Scientist: The target is a RidA family protein: MRRTVSTDRAPRPVGQYSQAIVAGGFVFVSGQLGIDPDTGELEDGVARQVERALLNVKAILEAAGSSLDRVVKVTAFLASSELYAEFNEAYSRFFGRDPPARSVAFCSLPRGALVEVEAIALARV

The starting antibody Fv, numbered sequentially along each chain, is: VH: EVQLVESGAEVKKPGSSVKVSCKASGYTDDGYIIHWVRQAPGQGLEWMGGINVLNGLTYYAQKFQGRVTITADESTSTAYMELSSLRSEDTAVYYCAREPIVRSGLLDVWGQGTTVTVSS VL: QSALTQPASVSGSLGQSVTISCTGTSSDVGRLRSVSWYQQHPGKAPNLMIYETKRSSGVSNRFSGSKSGNTASLTISGLQAEDEADYYCSSYAGLGQVVFGGGTKLTVL

Colleague: Every structure and effect on binding described here comes from computation, not experiment.

Scientist: What does the first trial, heavy p.Tyr59Trp with light p.Ser34Gln, do?

Colleague: Predicted affinity decreases. Beforehand, heavy Tyr59 has no stable contact and light Ser34 only grazes target Arg48. Both replacements are larger and may crowd the interface, but the variant cannot be placed reliably, and neither mutation can be blamed alone.

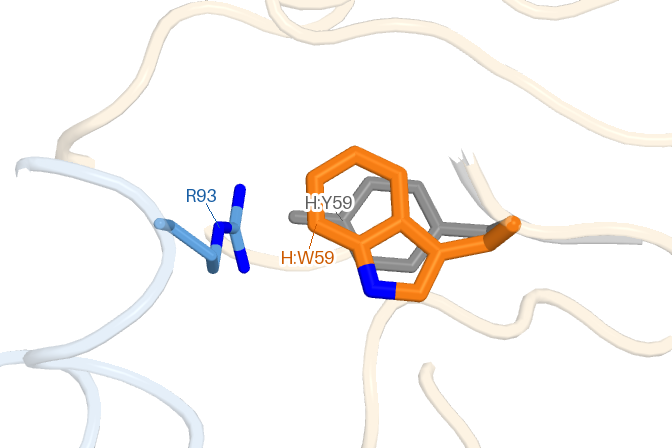
Heavy p.Tyr59Trp overlaid on the earlier pose near target Arg93, with the old side chain gray, the new one orange and the target blue. Each close-up shows one of several predicted models, with close polar atoms joined by dashes; a bond that most other predictions lack is treated as absent in the text.

Scientist: And heavy p.Leu106Ile, in CDR-H3?

Colleague: Predicted affinity is essentially unchanged. Leucine has no lasting contact, while isoleucine brushes target Arg48. The salt bridge from heavy Arg103 to target Glu43 disappears without evident cost. The starting design remains the running best.

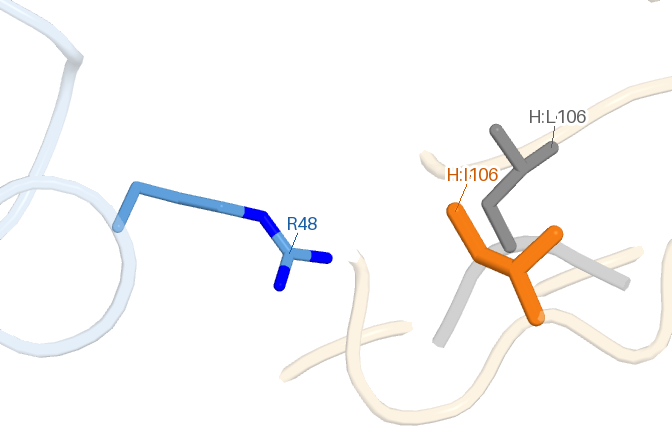
Heavy p.Leu106Ile beside target Arg48.

Scientist: What about heavy p.Ile101Glu, in the same loop?

Colleague: It is expected to hurt. Isoleucine rests against target Phe94, whereas the glutamate variant has no dependable placement. Burying a carboxylate against a nonpolar ring is probably costly.

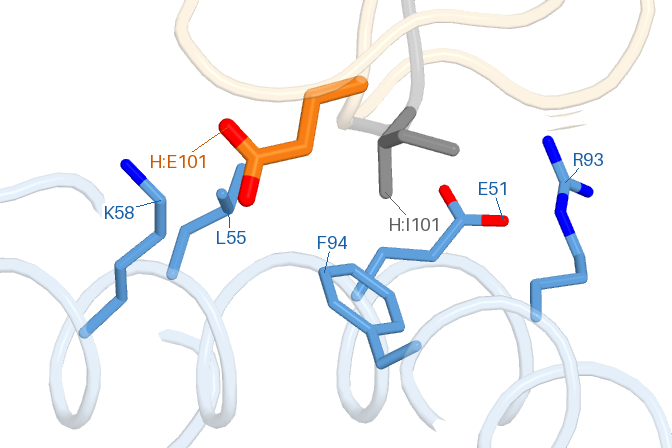
Heavy p.Ile101Glu on the earlier pose, with target Glu51, Leu55 and Phe94.

Scientist: How does light p.Gly94Met fare?

Colleague: The variant is expected to be a weaker binder. This CDR-L3 glycine just reaches target Glu89. There may be little room for a side chain, though methionine leaves the binding geometry uncertain.

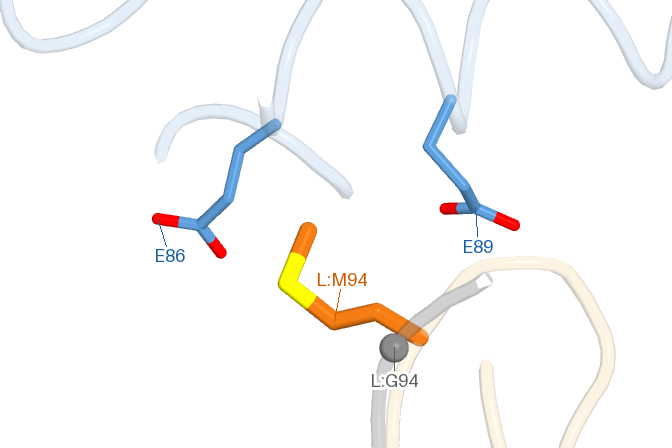
Light p.Gly94Met on the earlier pose, near target Glu86 and Glu89.

Scientist: What happens with heavy p.Ile101Arg?

Colleague: Predicted affinity holds about level, so isoleucine stays. Packing against target Phe94 gives way to glancing contacts with it and target Leu68. Heavy Tyr59 gains a hydrogen bond to target Glu89, perhaps offsetting the bonds lost by heavy Asn52 and Arg103.

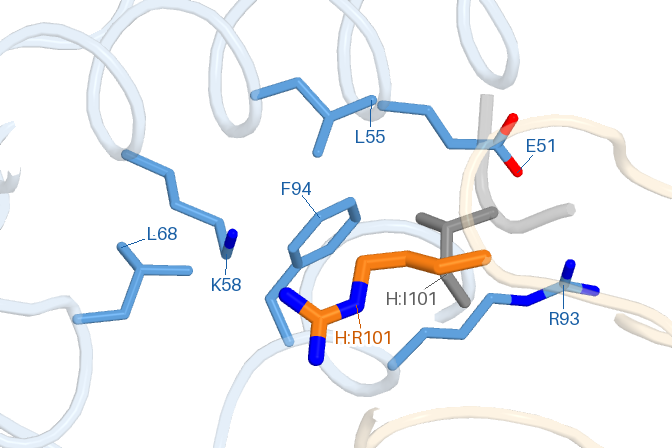
Heavy p.Ile101Arg among target Glu51, Leu68 and Phe94.

Scientist: And heavy p.Gly31Met, in CDR-H1?

Colleague: Predicted affinity increases, making this the running best. Glycine has no consistent contact, but methionine lies against target Leu55, Lys58 and Phe94. Its flexible, nonpolar side chain probably covers that patch well enough to outweigh losing the bridge from heavy Arg103 to target Glu43.

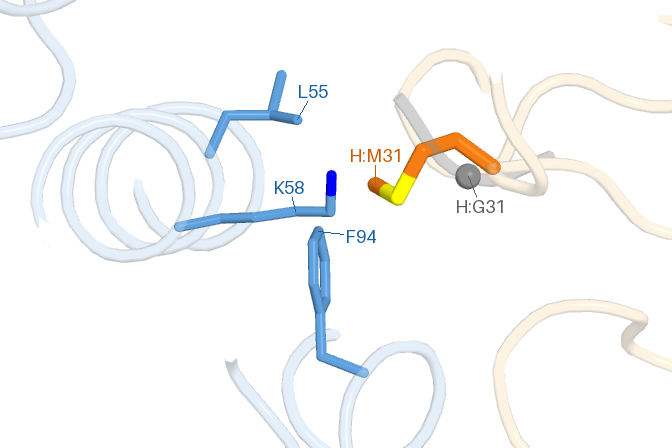
Heavy p.Gly31Met with target Leu55, Lys58 and Phe94.

Scientist: From there, what do heavy p.Asn55Leu and p.Glu99Val do together?

Colleague: Predicted affinity decreases sharply. Heavy Asn55 hydrogen-bonds to the backbone of target Ser92, and heavy Glu99 forms a salt bridge with target Arg93. Nonpolar side chains can do neither, a plausible cause, but no reliable complex emerges and their effects cannot be separated.

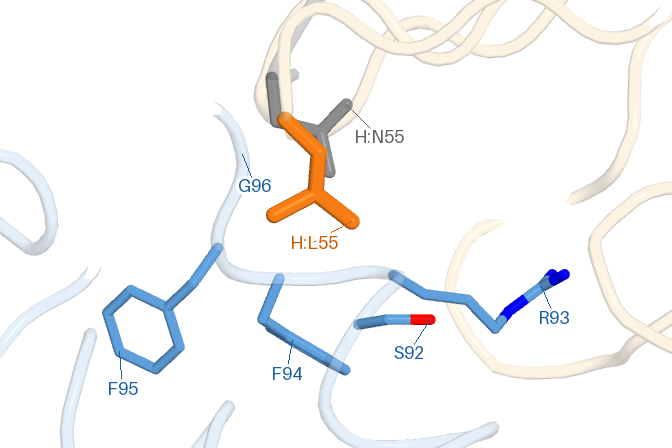
Heavy p.Asn55Leu on the earlier pose, along target Ser92 to Gly96.

Scientist: What about heavy p.Ile33Tyr?

Colleague: It is expected to hurt badly. This CDR-H1 isoleucine skims target Arg93, and with tyrosine the antibody has no convincing placement. The ring may not fit these surroundings.

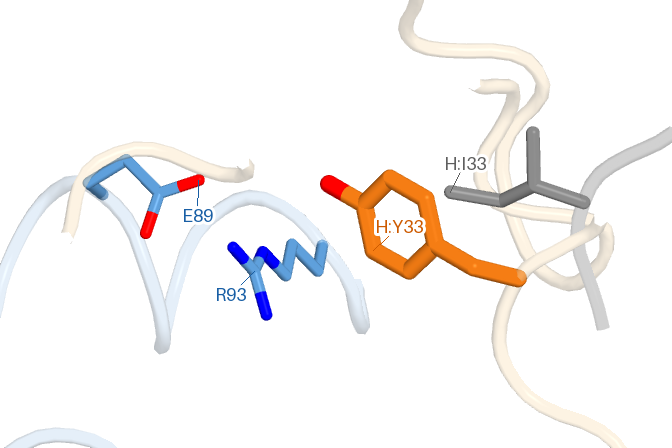
Heavy p.Ile33Tyr near target Glu89 and Arg93.

Scientist: And heavy p.Ser104Asn with light p.Gly96Tyr?

Colleague: That variant is expected to be a much weaker binder. Heavy Ser104 lightly touches target Glu51 and Arg93, as light Gly96 does target Glu89. Either loop may need a small residue there, but the new geometry is too uncertain to tell.

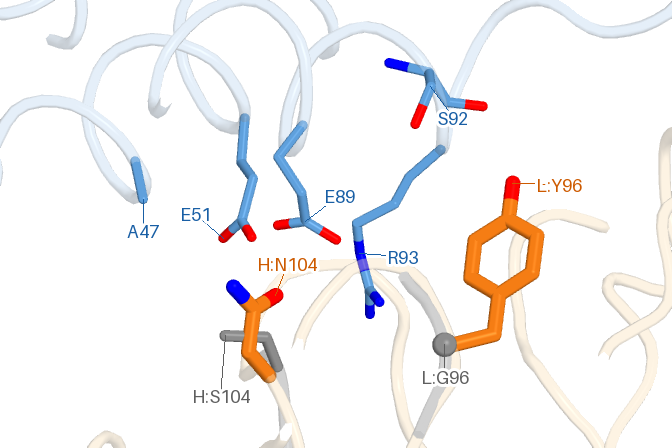
Heavy p.Ser104Asn and light p.Gly96Tyr on the earlier pose, with target Glu51, Glu89 and Arg93.

Scientist: How about heavy p.Leu54Tyr with heavy p.Ile101Pro?

Colleague: Predicted affinity increases greatly, and both join the running best. In CDR-H2, heavy position 54 trades target Phe94 for Lys58 and Leu68. Heavy position 101 leaves target Arg93 and Phe94 for Leu55. Heavy Asp30 also gains a salt bridge to target Lys58, and heavy Val102 moves from target Leu55 to Glu43 and Arg48. Tyrosine's longer reach and proline's rigidity could both contribute, but this trial isolates neither.

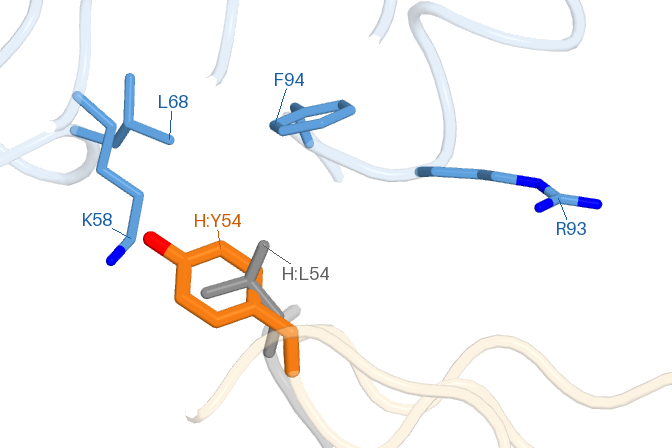
Heavy p.Leu54Tyr with target Lys58, Leu68, Arg93 and Phe94.

Scientist: What does heavy p.Pro101Glu do now?

Colleague: It is expected to hurt. Both residues contact target Leu55, but despite gains elsewhere, heavy Tyr54 loses target Lys58 and heavy Val102 loses target Glu43. Since arginine is tolerated earlier, the problem may be negative charge near target Glu51.

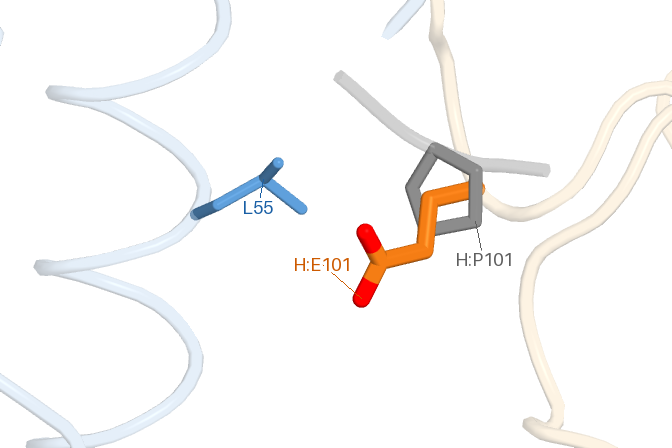
Heavy p.Pro101Glu beside target Leu55, with the old binder overlaid on the new pose.

Scientist: And light p.Tyr51Arg, in the framework?

Colleague: Predicted affinity hardly moves, so tyrosine stays. Its hydrogen bond to target Arg48 seems dispensable: arginine finds no stable partner, while heavy Arg103 picks up packing against that target residue.

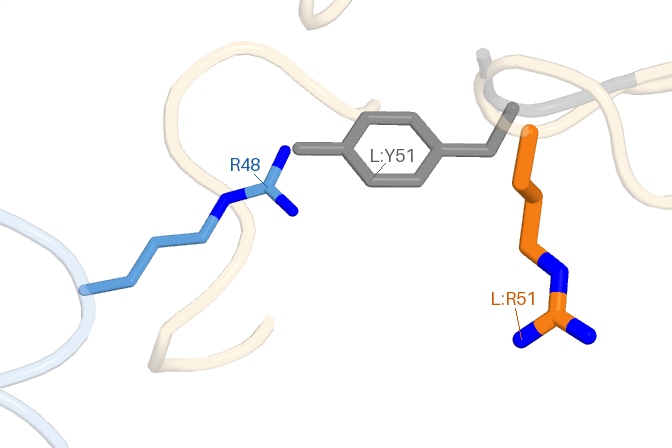
Light p.Tyr51Arg near target Arg48.

Scientist: How does heavy p.Asn52Ser turn out?

Colleague: Predicted affinity decreases. This CDR-H2 asparagine hydrogen-bonds to the backbone of target Arg93, and serine, probably too short, only grazes that residue. Light Tyr92 also loses its hydrogen bond to the same arginine.

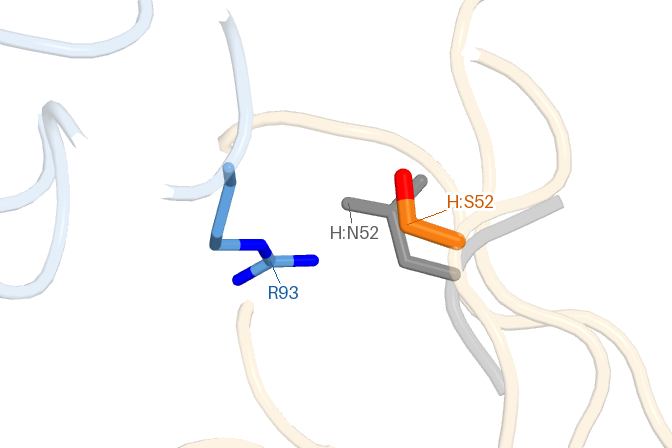
Heavy p.Asn52Ser beside target Arg93.

Scientist: What does heavy p.Ile33Tyr do on the present running best?

Colleague: It is expected to help, and it is carried forward. Tyrosine packs against target Arg93, which isoleucine scarcely reaches. Heavy Leu57 gains contacts with target Arg93 and Gly96, although light Tyr92 and Leu95 lose hydrogen bonds to target Glu89. Only heavy positions 54 and 101 differ from the earlier trial of this mutation, so those changes presumably make room for the ring.

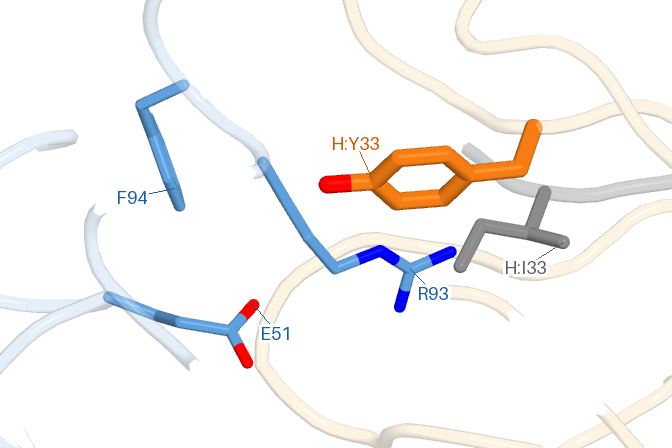
Heavy p.Ile33Tyr with target Glu51, Arg93 and Phe94.

Scientist: And heavy p.Tyr33Arg?

Colleague: Predicted affinity decreases steeply. Arginine still lies against target Arg93 and adds a salt bridge to target Glu89, but it brings positive charges together. The antibody shifts, and heavy Asp30 and Met31 lose their hold on target Lys58. Repulsion and displacement probably outweigh the new bridge.

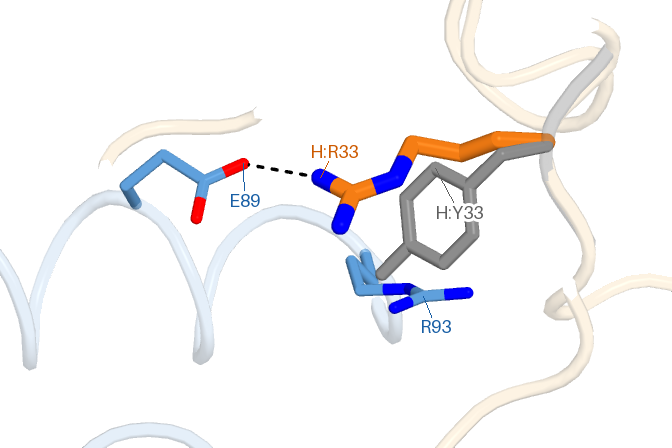
Heavy p.Tyr33Arg near target Glu89 and Arg93, with the old binder overlaid on the new pose.

Scientist: What about heavy p.Val102Ile with light p.Arg33Tyr?

Colleague: This is expected to be a far weaker binder. Heavy Val102 nestles among target Glu43, Arg48, Glu51 and Arg52, while light Arg33 forms a salt bridge with target Glu89. Crowding or the missing charge could be responsible, but there is no trustworthy structure to distinguish them.

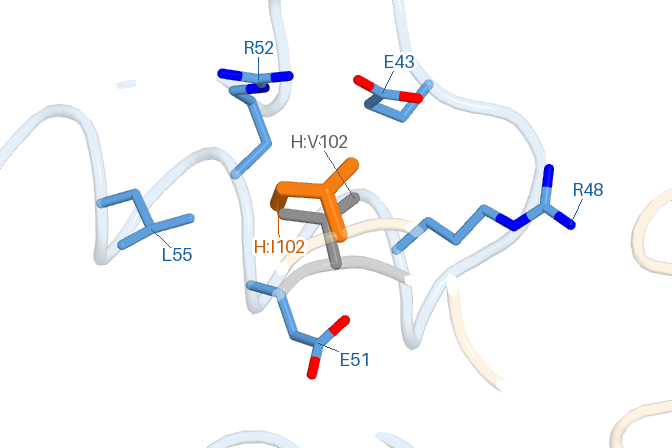
Heavy p.Val102Ile among target Glu43, Arg48, Glu51 and Arg52.

Scientist: And heavy p.Pro101Val?

Colleague: Predicted affinity stays about the same, and proline is retained. Valine keeps the contact with target Leu55 and adds target Phe94, suggesting that proline's ring is not essential.

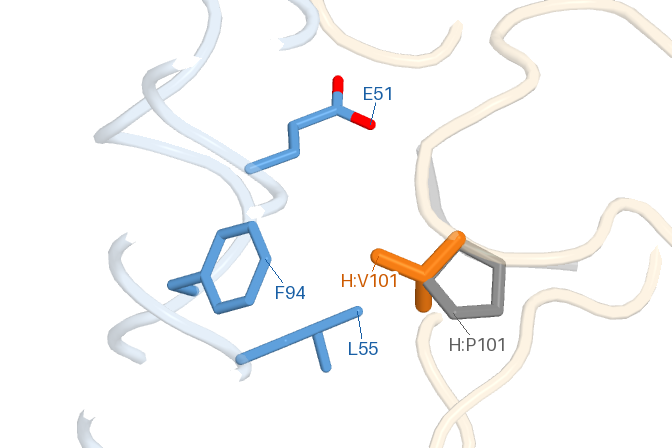
Heavy p.Pro101Val with target Glu51, Leu55 and Phe94.

Scientist: Which design ranks highest overall?

Colleague: The one carrying heavy p.Gly31Met, p.Ile33Tyr, p.Leu54Tyr and p.Ile101Pro. It has a confidently modelled interface and is expected to be a much stronger binder than the start. Its sequence is: VH: EVQLVESGAEVKKPGSSVKVSCKASGYTDDMYYIHWVRQAPGQGLEWMGGINVYNGLTYYAQKFQGRVTITADESTSTAYMELSSLRSEDTAVYYCAREPPVRSGLLDVWGQGTTVTVSS VL: QSALTQPASVSGSLGQSVTISCTGTSSDVGRLRSVSWYQQHPGKAPNLMIYETKRSSGVSNRFSGSKSGNTASLTISGLQAEDEADYYCSSYAGLGQVVFGGGTKLTVL

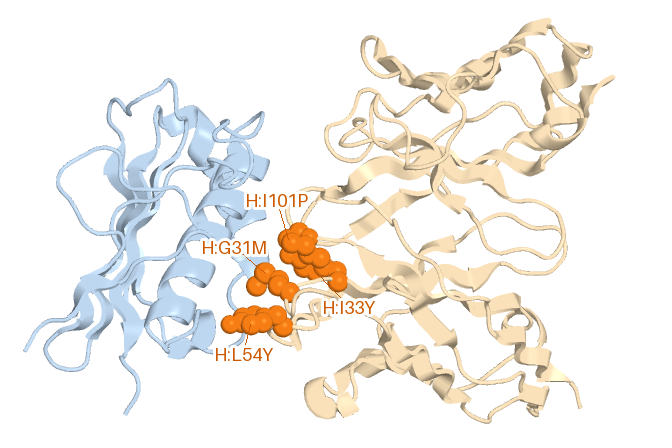
The final complex, with the target pale blue, the binder pale orange and side chains that differ from the start as orange spheres.

Scientist: So what does this target want from a binder?

Colleague: The predictions favor surrounding target Arg93 with an acid at heavy 99, hydrogen bonds to its backbone from heavy Asn52 and Asn55, and packing from heavy Leu57 and light Tyr92. Tyrosine at heavy 33 adds to this, but only where the neighboring loops suit it.

They also favor covering target Leu55, Lys58, Leu68 and Phe94 with methionine at heavy 31, tyrosine at heavy 54 and a compact nonpolar residue at heavy 101, with heavy Val102 packed alongside. Salt bridges complete the modelled interface, including heavy Asp30 to target Lys58, light Arg33 to target Glu89 and light Glu52 to target Arg48.

They disfavor glutamate at heavy 101, arginine at heavy 33, shortening heavy Asn52 and adding bulk at light Gly94. Paired mutations suggest, less certainly, that it is best to avoid stripping polar groups around target Arg93 or enlarging the small residues facing target Glu51 and Glu89.